# Mutating an antibody Fv against a ribonuclease P protein

A phenylalanine on a helix, with arginines and a glutamate nearby, marks this site on the ribonuclease P protein component from Coriobacteriia. The binder is an antibody Fv. Every structure and change in binding described here is a prediction, and none has been measured.

Target: MQTIKSHQDFERVFTQGKRLNHPLIRMVICDCVSEGDPARVAFAAAKRLGNAVVRNRSKRVLREAARSCQLPIEGREIILFATPRTRSASPEEMREALQTLLRRARVAAPSARS

Starting design: VH: QVQLQESGPGLVKPSETLSLTCTVSGGSVLKKNVLLGWIRQPPGKGLEWIGSITYSQNTQYNPSLKSRVTISVDTSKNQFSLKMNSMTAADTAVYYCARRDFKRSPSSSSPSGQDKDYWGQGTLVTVSS VL: QSALTQPPSVSGAPGQRVAISCTGSSAFIDFDFFVHWYQQLPRTAPKLLIYGNDGRQSGVPDRFSGSQSGTSASLVITGLQPEDEADYFCQSLLFFEFEEVFGTGTKVTVL

Here is the predicted structure of the unmutated complex.
Amino acid sequence: MQTIKSHQDFERVFTQGKRLNHPLIRMVICDCVSEGDPARVAFAAAKRLGNAVVRNRSKRVLREAARSCQLPIEGREIILFATPRTRSASPEEMREALQTLLRRARVAAPSARS
Amino acid sequence: QVQLQESGPGLVKPSETLSLTCTVSGGSVLKKNVLLGWIRQPPGKGLEWIGSITYSQNTQYNPSLKSRVTISVDTSKNQFSLKMNSMTAADTAVYYCARRDFKRSPSSSSPSGQDKDYWGQGTLVTVSS
Amino acid sequence: QSALTQPPSVSGAPGQRVAISCTGSSAFIDFDFFVHWYQQLPRTAPKLLIYGNDGRQSGVPDRFSGSQSGTSASLVITGLQPEDEADYFCQSLLFFEFEEVFGTGTKVTVL
Repeated sequence: MQTIKSHQDFERVFTQGKRLNHPLIRMVICDCVSEGDPARVAFAAAKRLGNAVVRNRSKRVLREAARSCQLPIEGREIILFATPRTRSASPEEMREALQTLLRRARVAAPSARS
Repeated sequence: QVQLQESGPGLVKPSETLSLTCTVSGGSVLKKNVLLGWIRQPPGKGLEWIGSITYSQNTQYNPSLKSRVTISVDTSKNQFSLKMNSMTAADTAVYYCARRDFKRSPSSSSPSGQDKDYWGQGTLVTVSS
Repeated sequence: QSALTQPPSVSGAPGQRVAISCTGSSAFIDFDFFVHWYQQLPRTAPKLLIYGNDGRQSGVPDRFSGSQSGTSASLVITGLQPEDEADYFCQSLLFFEFEEVFGTGTKVTVL
């Protein structure tokens, strides 16, 4: 899974993207700048969520949800933000939350995965 | 090469609506990595962000001004605009339009000069009866 | 209201080093603190000097540098020149609120 790594790319996606909220995930999604640019996803956990252990667990939960929804999405760049509830959500709850956000962003849902 | 120019009235009466337009030349306002914004500076004071708008018409506003501000884009004229209602003497300032072109190099190894920032020359708006 | 605090003024003789701090509240550091630096010469529009803490814009002399640590960012001017006399502003984004904030501004005086 290719990730957003530079300050400039993170800030660009954050400022340009459509913002969608769910109690378990906040999402920002935008189009790639140029045709052929790699689709990417980033996982973010604010310092107010807790210490490094809490934040790393929250990011792991987000990565698992992204994998289950087959992120990244071609032509798109996405940032997924943890909420205070992210670290305690079941895999099924997280998958459903992310599917809901992708539907609100008008992205075709991928086939279900086991 | 991209240039921005503000236009609009220099004098506004209290309680009236300010309407400013920024004309962009040398680059389209409708591009995926363009951020357009308005900033003001009261005489002798610092810079205050008013708000911004993206190519997809997502807007963000300074919360202290949000109730009276609208930013919009006219792609046919390659312009974007600021409308601010209920002007008071406290709103007297130089108003700047600004544009940021976000760039991404495939290499991601060129940190200097990747983004470009463009400002208009500014226009003084005085609110006086 | 969240603010980016700068010293009101700093001064130095030609050739000397000056540093300008930019300090944000915890709201600015929920993620990584990203700070941009602007120079404003008298009666002109601001000009971007440093993007993303330390990214020098094209045409900006090497004597300008930026850095960040924790809740604070710094703009350093080494080898101070008379033409560096200006107002300097930091700027950052409140990610949670999606709000852009300018610092309080610093006047640099060349003695």

Numbering is sequential along each chain. Binder residues carry VH or VL, and residues without a prefix are the target's. Each variant is built on and compared with the reference, the best design so far.

## VH T54Y + VH Q60Y + VL F34S

Q: In CDR-H2, VH T54 rests against Q16 and VH Q60 against R19, while VL F34 in CDR-L1 meets H7. What comes of adding two rings and removing one?

A: The variant scores far below the reference. The model cannot place it reliably, so there are no contacts to explain why.

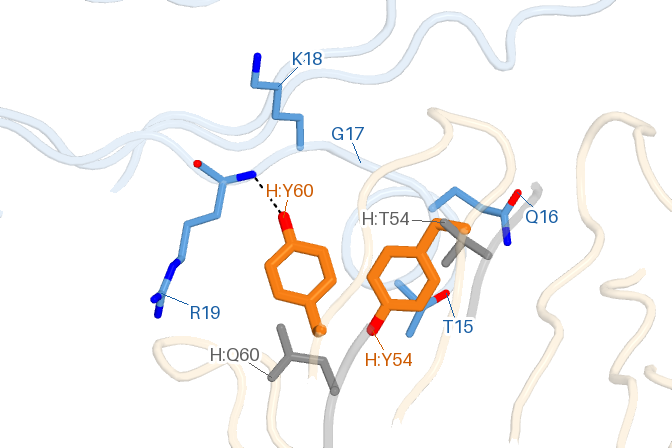
VH T54Y + VH Q60Y near T15 to R19, with old side chains gray, new ones orange and target residues blue. These views use one predicted model apiece and draw its polar contacts as dashes; some don't hold up in repeat predictions, and the text doesn't count them.

## VH R100D + VH R104W + VL D30Q

Q: In CDR-H3, VH R100 grazes E11 and VH R104 has no lasting partner. VL D30 in CDR-L1 touches A46, shares a backbone hydrogen bond with K47 and forms a salt bridge with R48. What if all three charges change?

A: Binding is far less likely, by the model, and no dependable structure emerges. An acid near E11 and a lost salt bridge are plausible but unconfirmed causes.

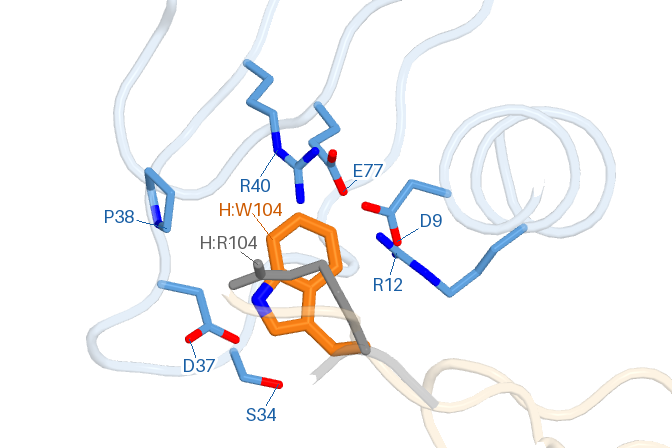
VH R104W among target residues including D9, R12, D37 and R40.

## VH N33S + VL F96Y

Q: VH N33 in CDR-H1 touches V33, and VL F96 in CDR-L3 leans on R26. What do a shorter side chain and an added ring hydroxyl do?

A: The pair is predicted to be harmless, and the reference stays. VH S33 still meets V33, while VL Y96 adds contacts with A46 and R48 and hydrogen bonds to R26 and the A82 backbone. These extra contacts bring no evident gain.

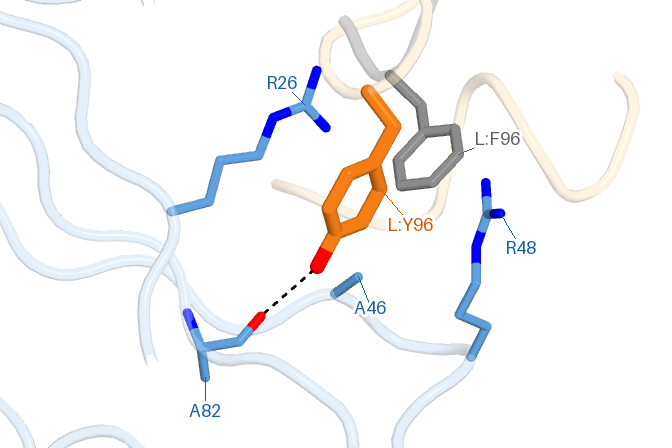
VL F96Y with R26, A46, R48 and A82.

## VH Q114E + VL F95L

Q: VH Q114 in CDR-H3 has no regular contact, whereas VL F95 in CDR-L3 lies against F10 and F14. How do glutamate and leucine compare?

A: The variant scores level with the reference and is not kept. VH E114 remains free and VL L95 reaches both phenylalanines, suggesting that an aliphatic side chain can serve this hydrophobic patch.

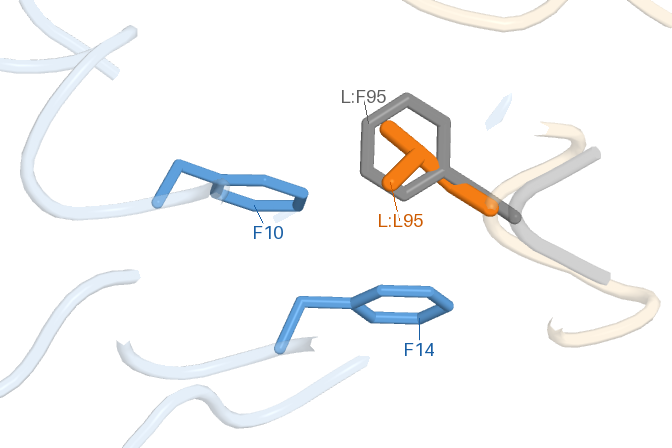
VL F95L with F10 and F14.

## VH S108Q + VL D30S

Q: VH S108 in CDR-H3 lacks a stable partner, while VL D30 engages A46, K47 and R48. What follows when the first grows and the second shrinks?

A: The modelled interaction gets weaker. Neither new residue holds the target, and VH K32 and VH Y55 lose D31. The likelier cause is VL D30S, since serine cannot pair with the charge of R48.

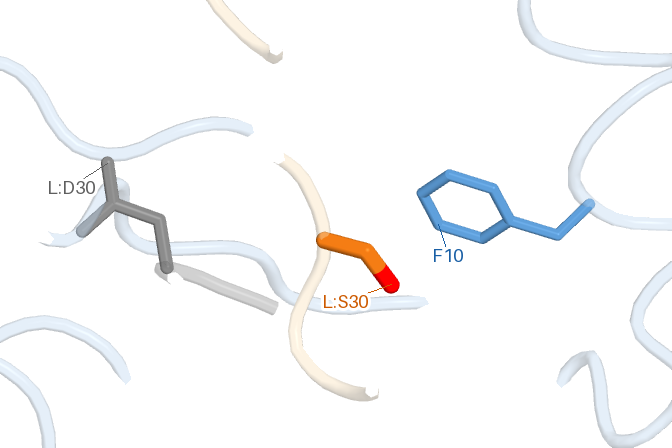
VL D30S with F10, the old binder overlaid on the new pose.

## VH L35A + VL G55I

Q: VH L35 in CDR-H1 only brushes Q16, and VL G55 in CDR-L2 makes no lasting contact. What happens when one loses bulk and the other gains it?

A: The variant outperforms the reference in silico and replaces it. VL I55 now rests on Q8, and VH A35 skims T15 and Q16. VH K32 gains a salt bridge to D31 and VH N33 a backbone hydrogen bond to Q16, although VH Y55 and VL Y51 each lose a hydrogen bond. Alanine may let CDR-H1 settle while isoleucine adds buried surface, but their shares cannot be separated.

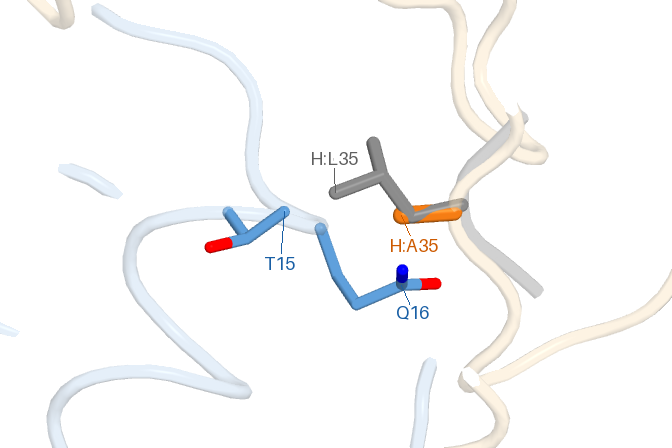
VH L35A with T15 and Q16.

## VH T54K + VH S108Y

Q: VH T54 now sits against T15, and VH S108 is still unengaged. How do lysine and tyrosine fare?

A: Together they are predicted to be harmful. VH K54 bonds to the T15 backbone but brings positive charge near R19, and VH Y108 finds no partner. VH S56 and VH N58 lose their bonds to the Q16 and G17 backbone, so repulsion or bulk may be unsettling CDR-H2.

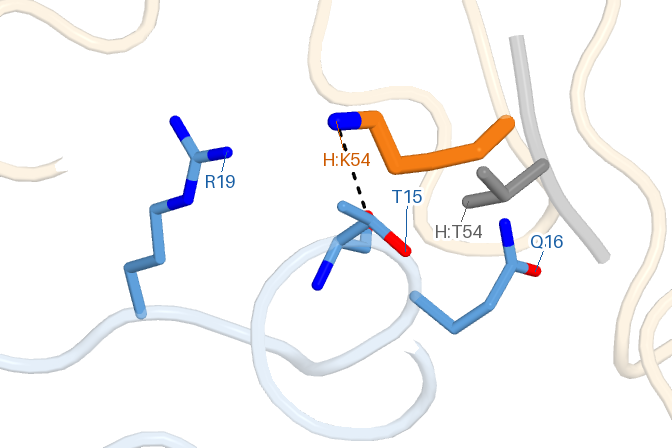
VH T54K with T15, Q16 and R19.

## VL D32I + VL L93G

Q: VL D32 in CDR-L1 touches H7, and VL L93 in CDR-L3 lies against F14. What if the first turns hydrophobic and the second loses its side chain?

A: The modelled interaction gets much weaker. Neither position keeps a steady contact, and VL Y51 parts from Q8. Glycine probably leaves a gap at F14, though the isoleucine may also contribute.

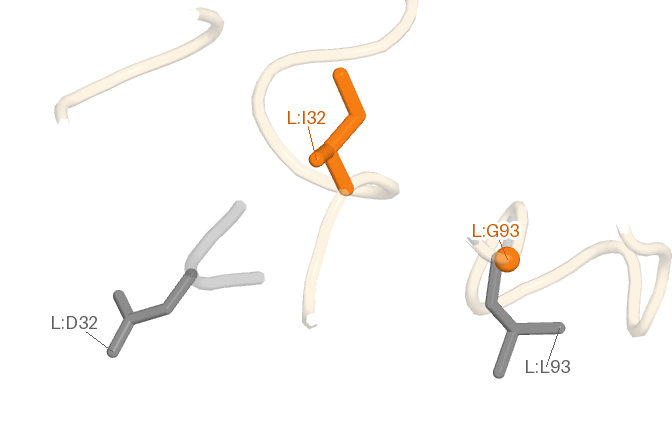
VL D32I + VL L93G, the old binder overlaid on the new pose, with no target residue near enough to draw.

## VL F31Y + VL D32R

Q: VL F31 in CDR-L1 covers A44, A45, A46 and F81, while VL D32 meets H7. What do a hydroxyl and a charge reversal bring?

A: This variant is more likely to bind, by the model, and becomes the reference. VL Y31 keeps the same partners. VL R32 lies along H7 and F10 and hydrogen-bonds to the backbone of I4, K5 and S6. Arginine's reach and multiple donors probably suit these loop carbonyls, but neither mutation is tested alone.

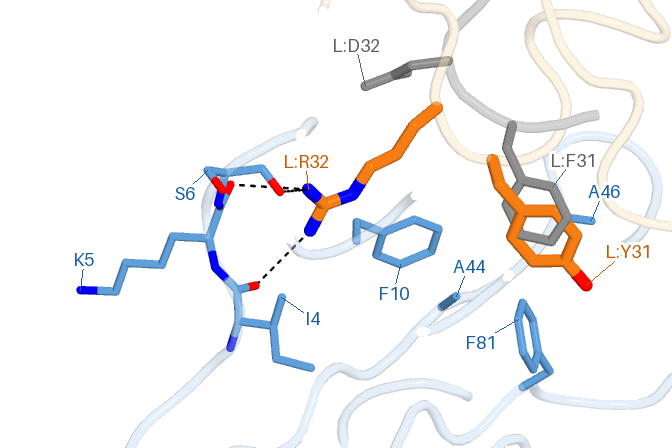
VL F31Y + VL D32R with I4, K5, S6, F10, A44, A46 and F81.

## VH V34K + VL I55L

Q: VH V34 in CDR-H1 bonds to Q16 through its backbone, and VL I55 touches Q8. What changes with lysine and leucine?

A: Predicted binding hardly moves, and the reference stands. Both contacts persist, presumably because one uses only the main chain and the other accepts a similar hydrophobic group.

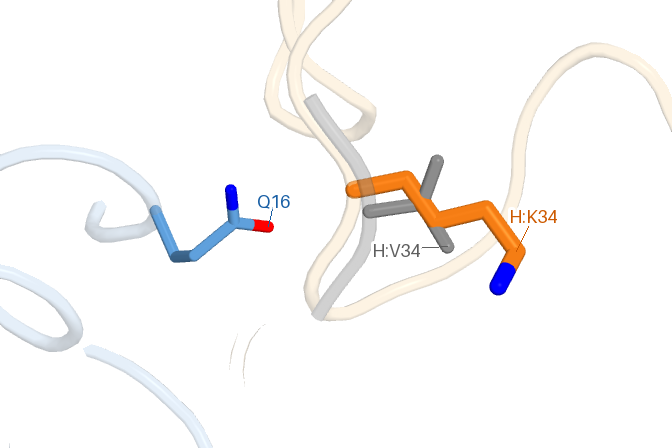
VH V34K with Q16.

## VH F102Y + VL I29D + VL F98D

Q: VH F102 in CDR-H3 spans E11, R12, T15 and Q16. VL I29 in CDR-L1 touches K47, and VL F98 in CDR-L3 meets F14 and R19. What if all three become more polar?

A: The combination scores above the reference and is carried forward. VH Y102 keeps its partners and adds a hydrogen bond to E11. VL D29 touches A46 and bonds to the K47 backbone, while VL D30 loses A46 and its main-chain bond to K47. VL D98 stays on F14 and forms salt bridges with R19 and R26. Better matching of polar groups probably explains the shared gain.

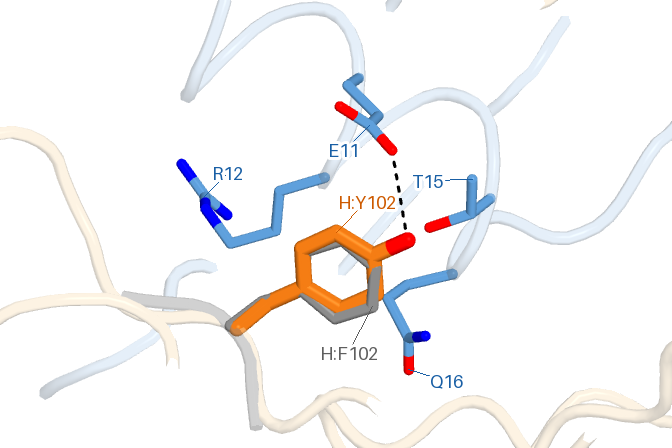
VH F102Y with E11, R12, T15 and Q16.

## VH T54I + VH Q114E

Q: VH T54 now only skims T15 and Q16, and VH Q114 remains free. What do isoleucine and glutamate offer?

A: The result is a near tie in silico, so neither is kept. VH E114 finds no partner. VH I54 presses on T15 and Q16, but VH S56 and VH N58 lose bonds to the target backbone, perhaps cancelling the added packing.

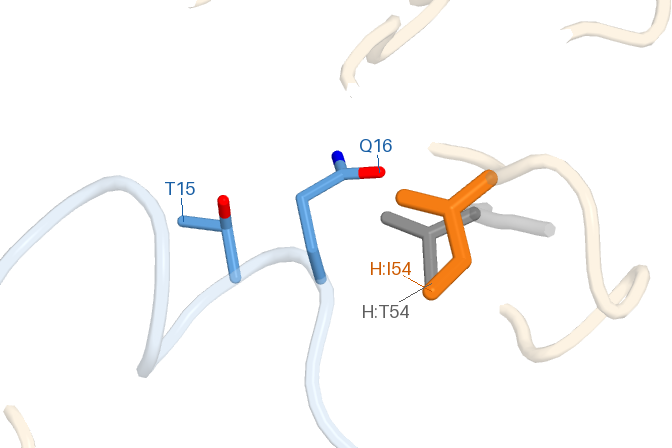
VH T54I with T15 and Q16.

## VH K103R + VL F96E

Q: VH K103 in CDR-H3 bonds to Q8 through its backbone, and VL F96 now nestles among A45, A46, R48 and F81. How do arginine and glutamate perform?

A: The variant underperforms in silico. VL E96 forms salt bridges with R26 and R48 but gives up A45, A46 and F81. VH R103 loses Q8, and the bridge from VH R100 to E11 disappears. The new ion pairs apparently do not repay these losses.

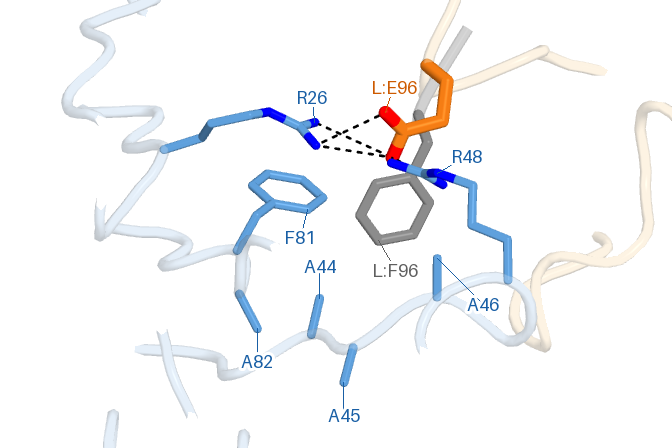
VL F96E with R26, A44 to A46, R48, F81 and A82.

## VH S112G + VL E100R

Q: Neither VH S112 in CDR-H3 nor VL E100 in CDR-L3 consistently touches the target. Do added flexibility and a reversed charge register?

A: The modelled interaction is about the same, and the reference is retained. VL R100 forms a salt bridge with E11 while VL L93 slips off F14, possibly an even trade.

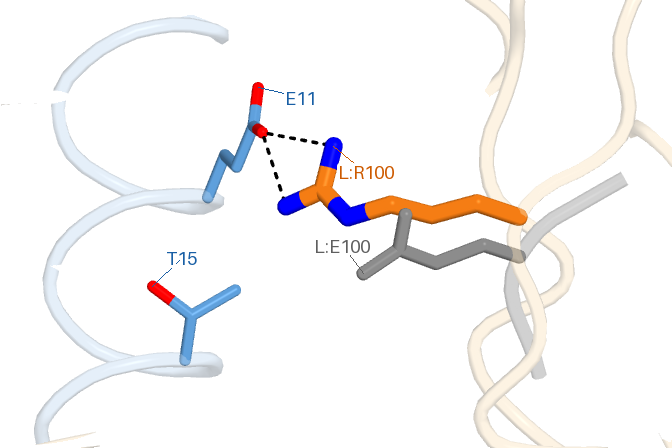
VL E100R with E11 and T15.

## The resulting design

The best design carries VH L35A + VH F102Y + VL I29D + VL F31Y + VL D32R + VL G55I + VL F98D. It scores far above the start in silico, and its interface is confidently predicted.

Final design: VH: QVQLQESGPGLVKPSETLSLTCTVSGGSVLKKNVALGWIRQPPGKGLEWIGSITYSQNTQYNPSLKSRVTISVDTSKNQFSLKMNSMTAADTAVYYCARRDYKRSPSSSSPSGQDKDYWGQGTLVTVSS VL: QSALTQPPSVSGAPGQRVAISCTGSSAFDDYRFFVHWYQQLPRTAPKLLIYGNDIRQSGVPDRFSGSQSGTSASLVITGLQPEDEADYFCQSLLFFEDEEVFGTGTKVTVL

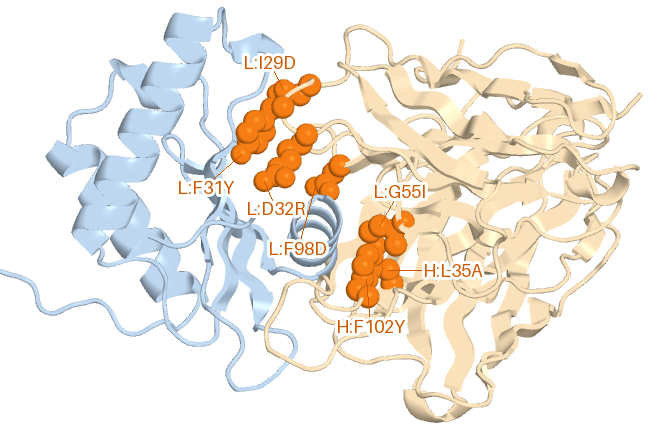
The final complex, target pale blue and binder pale orange, with side chains that differ from the start as orange spheres.

## What this target wants

The predictions favor a hydrophobic centre, with VL L93 and VL F95 covering the F10 and F14 patch. Leucine is tolerated at VL 95, while rings at VL 31 and VL 96 suit the surface around A44 to A46 and F81.

Around that centre they favor matched polar groups: arginine at VL 32 for the I4 and K5 backbone, aspartate at VL 98 for R19 and R26, aspartate at VL 29 for the K47 backbone, and VH R100 and VH Y102 for E11. A small residue at VH 35 with an aliphatic one at VL 55 also does well. These preferences all come from grouped mutations.

The predictions argue against tyrosine or lysine at VH 54, where neighbouring residues bond to the backbone of T15 to G17. They also argue against removing the acid at VL 30, stripping VL 93 to glycine, or trading the ring at VL 96 for a charge, even one that forms salt bridges.